# Side-chain preferences of a nanobody modelled against a DUF1059 protein

The target is a DUF1059 domain-containing protein from Salegentibacter.

Target sequence: MKVYHCRDAGFECKLEIHGDDKEEILRLAEIHALKVHGQEPSDQMREDMERLVRNEKHSPADDVKMNQ

Starting nanobody, numbered sequentially rather than by an antibody scheme: QVQLQESGGGLVQAGGSLTLSCAVSGLTFSNYNMGWFRQAPGKEREFVAAINSRGSITYYTDSVKGRFTISRDNAKNTVFLQMNSLKPEDTAVYYCAAGDARYDPDDLMLGNADYWGQGTQVTVSS

Here is the predicted structure of the unmutated complex.
């Protein structure tokens, strides 16, 4: 599971986008930036967004199962 | 006759949890993005969370960061909001909303929903 935070891209925006597919998240982040923030897509914006997509942590309970 | 019926609201102490449900009828549920909004007294309705029709993408507002989880069960025509670590600031009427999945969930986030539920009250006491 991956996450993108719109505020990390420099927008005054509270949106988080979550999913398993980084490319789908990036497509939606670009659409959101255009529709909500009026920012036309650019290669630089895409590069910045790619660096901002992060992996979500899995539950600590999953790690504990290994003590069996 | 499309109906969105919220349930699961109530009074809970700060730090507690609630699960909201929204049962949907009168539409092909798998063709809709689903979302949750809330409205506190004297405030504008605000976006909380959305989930696309397939359940592969979720949107959240950052004030619920890590505390709320949206999910859906397409076999039961139901969308859920799991609310953990509740705060008095989460007190509001919570509304379920549906938007056509031919549009991205962004339209729903902006409040451009085709259908709205009646709301369920969530009250978090300190």
């Amino acid at each position: 599971m991956k996450v993108y935070h719109c505020r990390d891209a420099g927008f005054e925006c509270k949106l988080e986008i979550h999913g398993d597919d980084k490319e789908e998240i990036l497509r939606l982040a670009e659409i959101h930036a255009l529709k909500v923030h009026g920012q036309e897509p650019s290669d630089q914006m895409r590069e910045d967004m790619e660096r901002l997509v992060r992996n979500e942590k899995h539950s600590p309970a999953d790690d504990v199962k290994m003590n069996q | 006759q499309v109906q969105l019926q919220e349930s699961g609201g109530g009074l809970v102490q700060a730090g507690g949890s609630l699960t909201l449900s929204c049962a949907v009828s009168g539409l092909t549920f798998s063709n809709y993005n689903m979302g949750w909004f809330r409205q506190a007294p004297g405030k504008e309705r605000e976006f909380v969370a959305a989930i696309n029709s397939r359940g592969s993408i979720t949107y959240y507002t950052d004030s619920v960061k890590g505390r709320f989880t949206i999910s859906r069960d397409n076999a039961k025509n139901t969308v859920f909001l799991q609310m953990n670590s509740l705060k008095p600031e989460d007190t509001a009427v919570y509304y379920c909303a549906a938007g056509d999945a031919r549009y991205d969930p962004d339209d729903l986030m902006l409040g451009n929903a085709d259908y709205w539920g009646q709301g369920t009250q969530v009250t978090v006491s300190s």

Every structure and outcome here is a prediction, and none rests on a binding measurement.

## 1. D106P

In the binder's CDR3 loop, D106 lies against the target's helical residue H32 and hydrogen-bonds to it. Replacing it with proline is predicted to be harmful, so the starting sequence stays. No reliable bound arrangement emerges, perhaps because proline removes the side-chain hydrogen bond and restricts the loop's backbone.

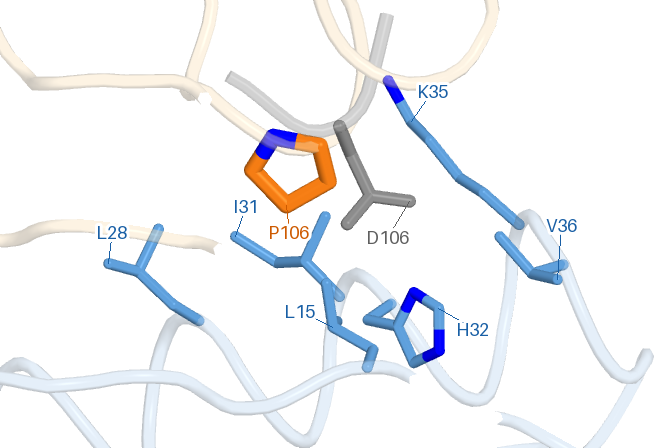
D106P near target L28, I31 and H32, with the old side chain in gray, the new one in orange and target residues in blue. Only one of the repeated predictions is pictured each time, with dashes for its possible hydrogen bonds; a bond that most other predictions lack is treated as absent in the text.

## 2. M109Y and L110M

Two CDR3 residues change together: M109, which touches target L15 and H32, and L110, which touches target V36. Predicted affinity increases, and this becomes the best design so far. Y109 keeps both partners and adds V36, while M110 reaches target K35 as well as V36. An aromatic ring and a longer, flexible chain plausibly cover this largely nonpolar patch more fully, though neither can be credited alone.

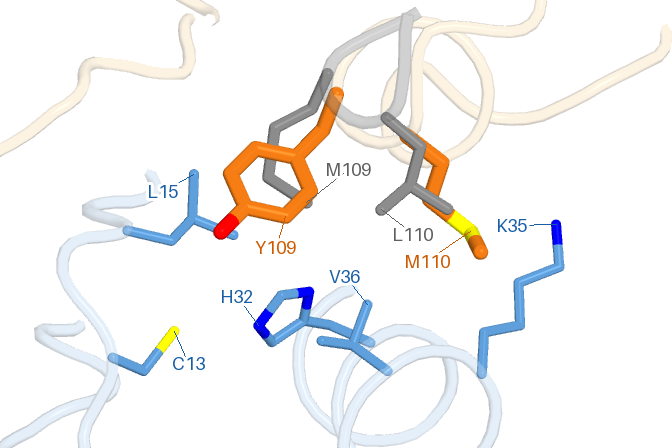
M109Y and L110M beside target L15, H32, K35 and V36.

## 3. I57F and Y109F

This design places phenylalanine at binder I57, a CDR2 residue resting on target E24 and L28, and at binder Y109, which meets target L15, H32 and V36. The calculation strongly disfavors the pair, and it is dropped. The binder can no longer be placed with confidence. A ring may fit poorly at 57, the tyrosine hydroxyl may matter at 109, or both.

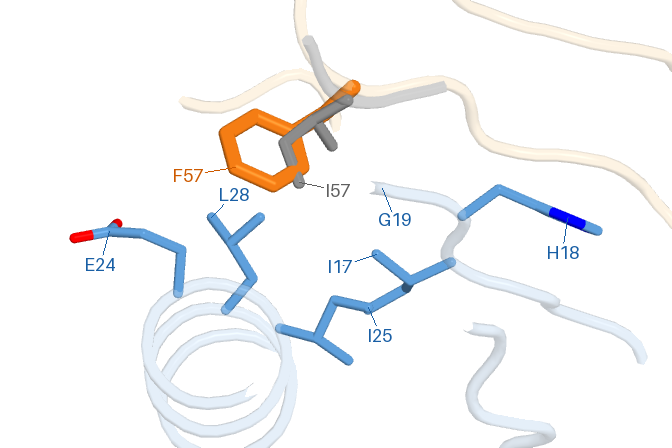
I57F near target I17, E24 and L28.

## 4. D106P

Proline again replaces binder D106, the hydrogen-bond partner of target H32, now with Y109 and M110 present. The result is a large predicted loss against design 2. Again there is no dependable model of the complex, suggesting that the new residues nearby cannot compensate for a lost polar group or a stiffened loop.

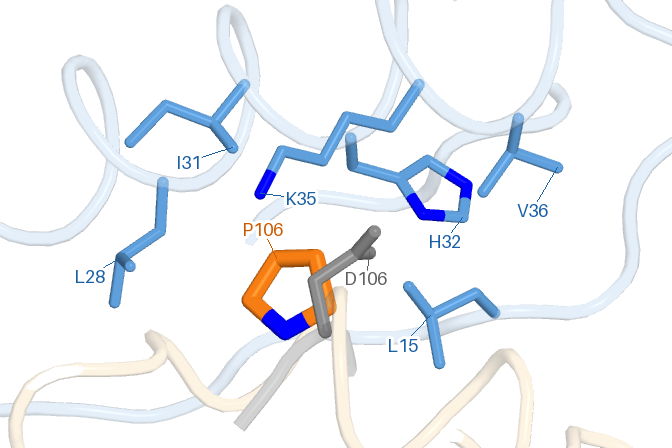
D106P with target I31, H32 and K35 nearby.

## 5. Y59I and Y109I

Two binder tyrosines become isoleucine: Y59 in CDR2, which lies over target strand residues L15 and I17, and Y109, which spans target L15, H32 and V36. Predicted affinity decreases, and both tyrosines stay.

I59 touches target I17 and L28, while I109 retains only L15. Elsewhere, binder F47 meets L15, and binder N52 and R54 form a hydrogen bond and a salt bridge, respectively, with target E24. However, binder I57 and D104 lose L28, and M110 loses target K35. The smaller side chains seem to let the interface rearrange without replacing what the rings provide.

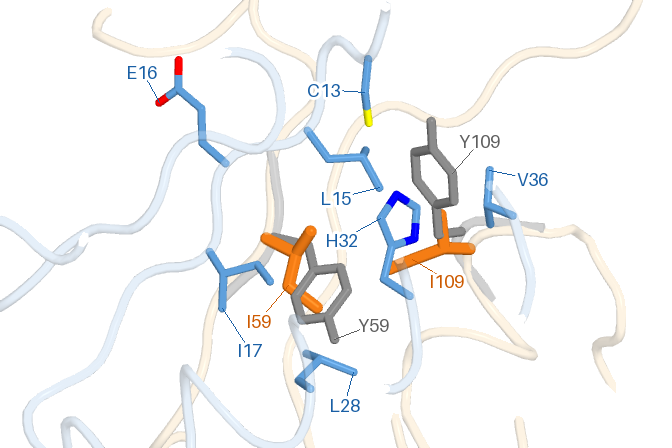
Y59I and Y109I among target L15, I17, L28 and H32.

## 6. T58V

Binder T58, in CDR2, shares a backbone hydrogen bond with target strand residue H18. Exchanging it for valine is predicted to be harmless but brings no gain, so threonine remains. V58 makes the same bond, as might be expected when a main-chain contact is left intact and the side chain keeps its shape.

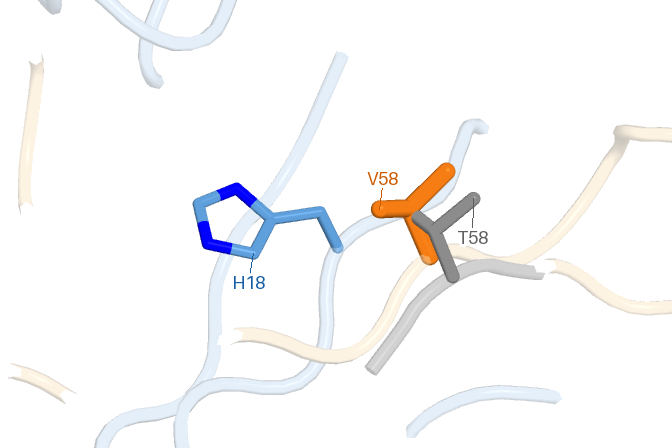
T58V next to target H18.

## 7. Y109V

Valine takes the place of binder Y109, whose ring contacts target L15, H32 and V36. The mutation is disfavored by the calculation and set aside. V109 touches only L15, and a new contact between binder F47 and L15 does not make up the difference. Valine is probably too short to bridge the target's strand and helix.

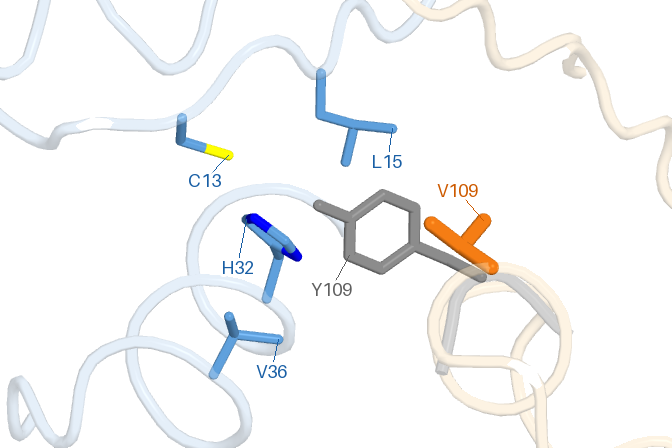
Y109V facing target L15, H32 and V36.

## 8. D106R and Y109F

Binder D106, bonded to target H32, becomes arginine, while Y109, against target L15, H32 and V36, becomes phenylalanine. Together they are predicted to be very harmful, and neither is kept. No trustworthy binding mode is found. A long cation may be unwelcome near target K35, but its effect cannot be separated from removal of the tyrosine hydroxyl.

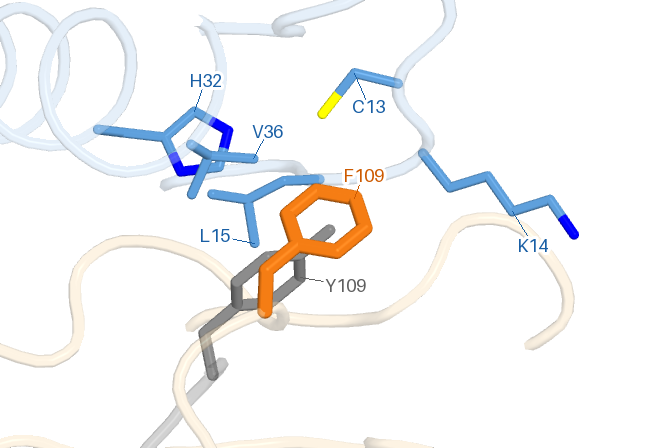
Y109F, with the variant laid onto the earlier design's pose, near target L15, H32 and V36.

## 9. Y109L and M110K

Leucine replaces binder Y109, the partner of target L15, H32 and V36, and lysine replaces M110, the partner of target K35 and V36. A predicted loss follows, leaving design 2 in place.

L109 holds only L15, and K110 finds no lasting contact. Binder D104 leaves target R27 and L28 to form a salt bridge with K35, while binder D106 now touches V36. Reduced coverage at 109 and repulsion between K110 and target K35 could both contribute.

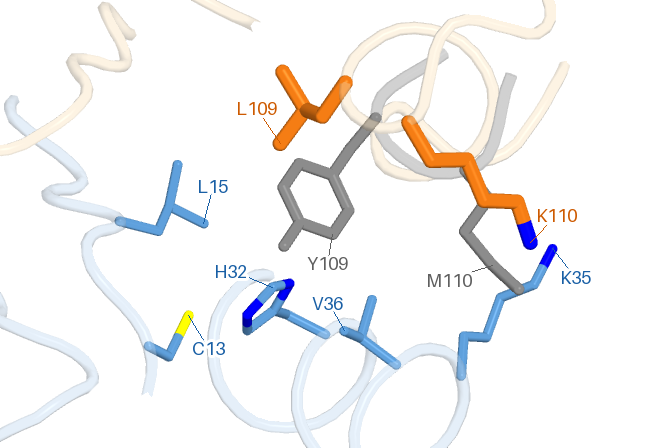
Y109L and M110K near target L15, K35 and V36.

## 10. I57S

Binder I57, which sits against E24 and L28 on a target helix, is shortened to serine. Predicted affinity decreases sharply, and isoleucine is retained. The modelled complex is too uncertain to yield contacts, but a small polar side chain would probably leave target L28 without this hydrophobic partner.

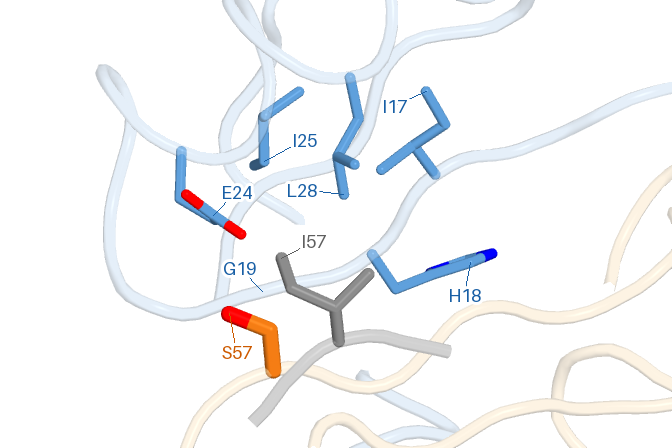
I57S beside target E24, I25 and L28.

## 11. I57N

The same binder isoleucine, in contact with target E24 and L28, now becomes asparagine. This design is strongly disfavored by the calculation and discarded. It too lacks a credible bound structure. Because asparagine is closer to isoleucine in size than serine is, the result suggests that nonpolar character matters here as well as bulk.

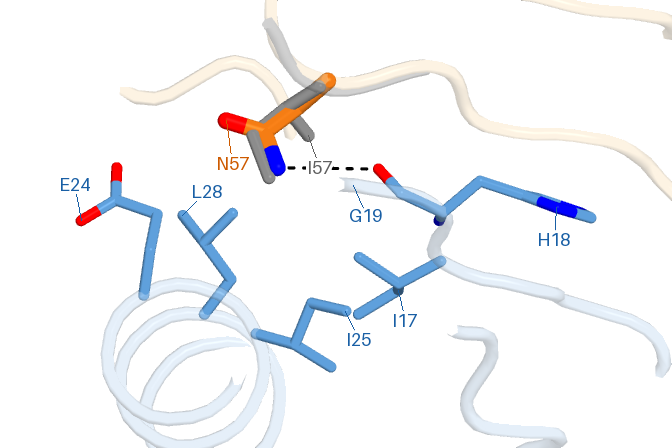
I57N beside target I17, E24 and L28.

## 12. S56K

Lysine is introduced at binder S56, a CDR2 residue that only grazes target H18, G19 and D20. Predicted affinity is essentially unchanged, and serine stays. K56 remains just as marginal, so the position probably lies too far out for this added length and charge to count.

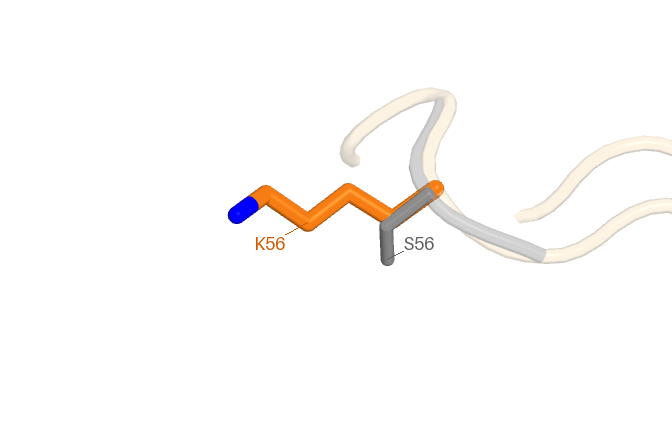
S56K, with no target residue close enough to be drawn.

## 13. Y109D

Aspartate replaces the ring of binder Y109 against target L15, H32 and V36. The predicted loss is large, and design 2 remains the best design so far. The calculation settles on no reliable placement. A short, charged side chain would likely cover little of the patch and pay a penalty for shedding water beside leucine and valine.

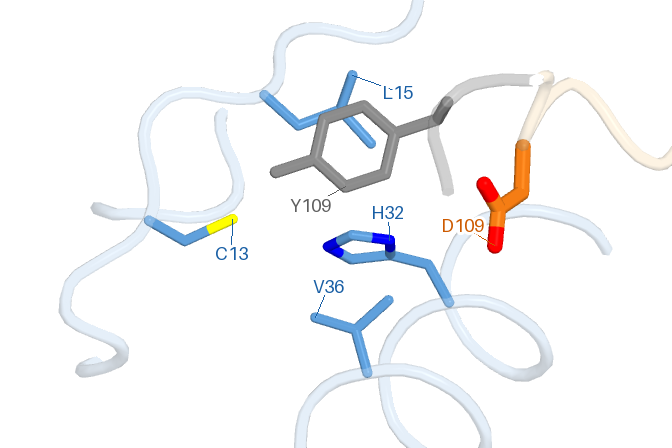
Y109D, with the variant laid onto the earlier design's pose, near target L15, H32 and V36.

## 14. D106E

Binder D106, which touches and hydrogen-bonds to target H32, is lengthened by one methylene group to glutamate. The mutation is predicted to be helpful and is carried forward. E106 preserves both interactions and also meets target I31. The extra reach appears to add contact along the helix without sacrificing the hydrogen bond.

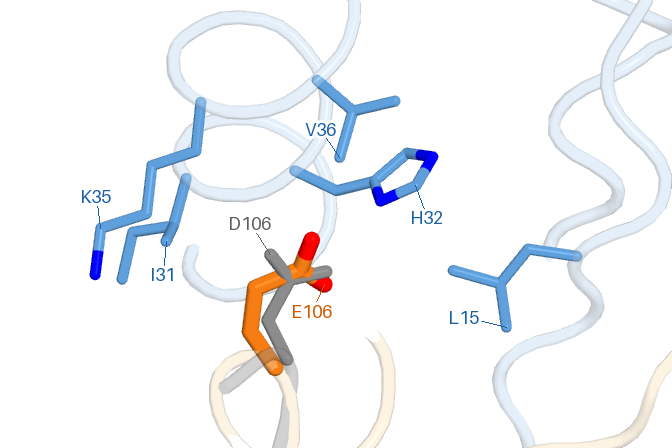
D106E alongside target I31 and H32.

## 15. E106N

The newly placed binder E106, in contact with target I31 and H32, changes to the shorter, neutral asparagine. Predicted affinity increases, making this the best design so far.

N106 gives up I31 but keeps both interactions with H32 and adds a hydrogen bond to the backbone of target L28. An amide can donate a hydrogen bond where a carboxylate cannot, which may explain the gain. Other shifts may contribute: binder S56 hydrogen-bonds to target E24, binder I57 reaches target I17, and binder D104 moves its salt bridge from target R27 to K35.

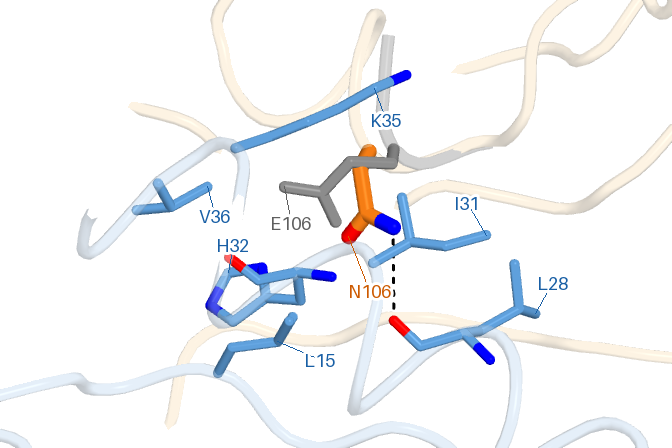
E106N alongside target L28, I31 and H32.

## 16. N106D and M110L

Two binder residues revert to their starting identities: N106, bonded to target L28 and H32, and M110, lying on target K35 and V36. The combination is predicted to be very harmful, so design 15 stands.

No convincing complex results. Aspartate cannot donate the bond to the L28 backbone, yet design 2 has a defined interface with D106 and differs from this sequence only at 110. That comparison suggests that methionine matters there, at least when 109 is tyrosine.

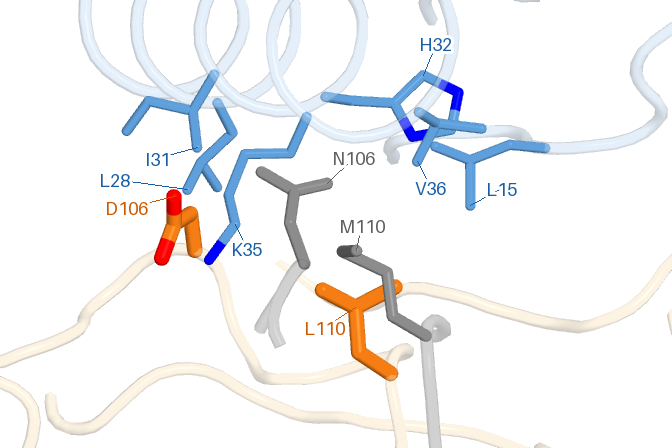
N106D and M110L near target L28, H32, K35 and V36.

## 17. T58F

Phenylalanine replaces binder T58, whose link to the target is a backbone hydrogen bond with H18. The calculation favors the mutation, and it joins the best design so far. F58 keeps that bond and lies against target M1 and H18. Binder D104 gains target I31, while binder S56 and I57 lose their links to target E24 and I17, respectively. Since valine makes no difference here, the gain probably comes from the ring reaching surface that smaller side chains leave uncovered.

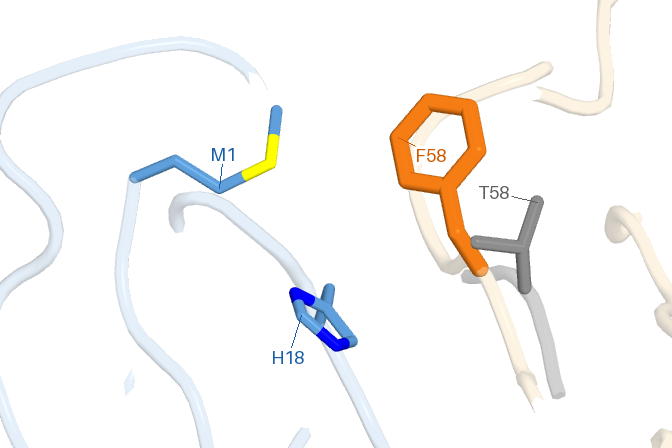
T58F with target M1 and H18.

## 18. Y109I

With F58 and N106 in place, isoleucine replaces binder Y109 at its contact with target L15, H32 and V36. Predicted affinity decreases steeply, and tyrosine is kept. I109 touches only L15. Binder K65 also loses target E16, and binder D104 loses target L28 and I31. As with valine, a compact branched chain seems unable to reach the helix, and here the loosening appears to spread.

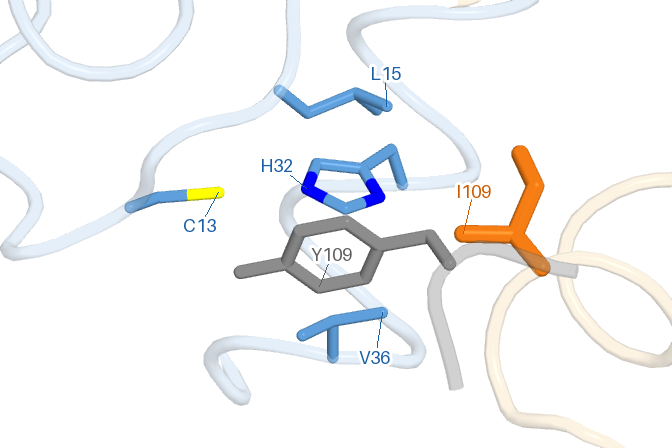
Y109I facing target L15, H32 and V36.

## 19. N106M

Binder N106, hydrogen-bonded to target H32 and the L28 backbone, becomes methionine. This brings a large predicted loss and is not adopted. The binder's position on the target becomes uncertain. Methionine cannot reproduce the amide's hydrogen bonds, and nonpolar contact is apparently no substitute for them.

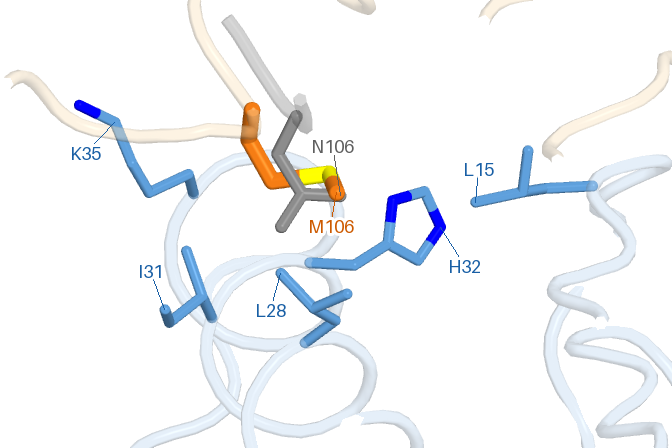
N106M near target L28, I31 and H32.

## What the predictions favor for this target

The best design overall is design 17, which carries T58F, D106N, M109Y and L110M. It shows a large predicted gain over the start, and its interface is modelled with confidence.

Final sequence: QVQLQESGGGLVQAGGSLTLSCAVSGLTFSNYNMGWFRQAPGKEREFVAAINSRGSIFYYTDSVKGRFTISRDNAKNTVFLQMNSLKPEDTAVYYCAAGDARYDPNDLYMGNADYWGQGTQVTVSS

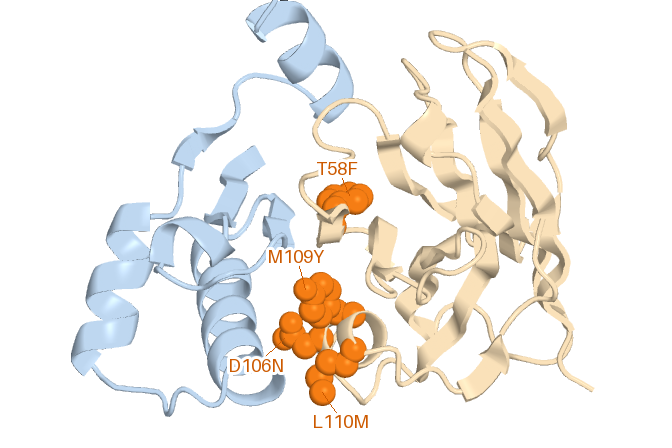
The whole final complex, with the target in pale blue, the binder in pale orange and the side chains that differ from the start as orange spheres.

Along the target's strand and the adjoining loop, the predictions favor backbone pairing, with binder F58, Y60 and D62 bonded to target H18, E16 and K14, respectively. Side chains build on this: an aromatic ring at 58 covers target M1 and H18, and binder Y59 covers target L15 and I17. Position 57 is best left as isoleucine against target E24 and L28. Serine and asparagine there are strongly disfavored, as is phenylalanine in combination with Y109F. Position 56 tolerates lysine without benefit.

Along the target's helix, the calculation prefers a hydrogen-bonding side chain at binder 106, with asparagine ahead of glutamate and glutamate ahead of aspartate. It favors tyrosine at 109, bridging target L15, H32 and V36, together with methionine at 110 over target K35 and V36. Salt bridges complete the modelled interface, from binder R54 to target E24, D62 to target R7, and D104 and D107 to target K35, although no mutation tests them directly.

The predictions argue against proline or methionine at 106 and against small branched or acidic residues at 109. Arginine at 106, phenylalanine or leucine at 109, lysine at 110 and isoleucine at 59 appear only in disfavored pairs, so the case against each is less certain.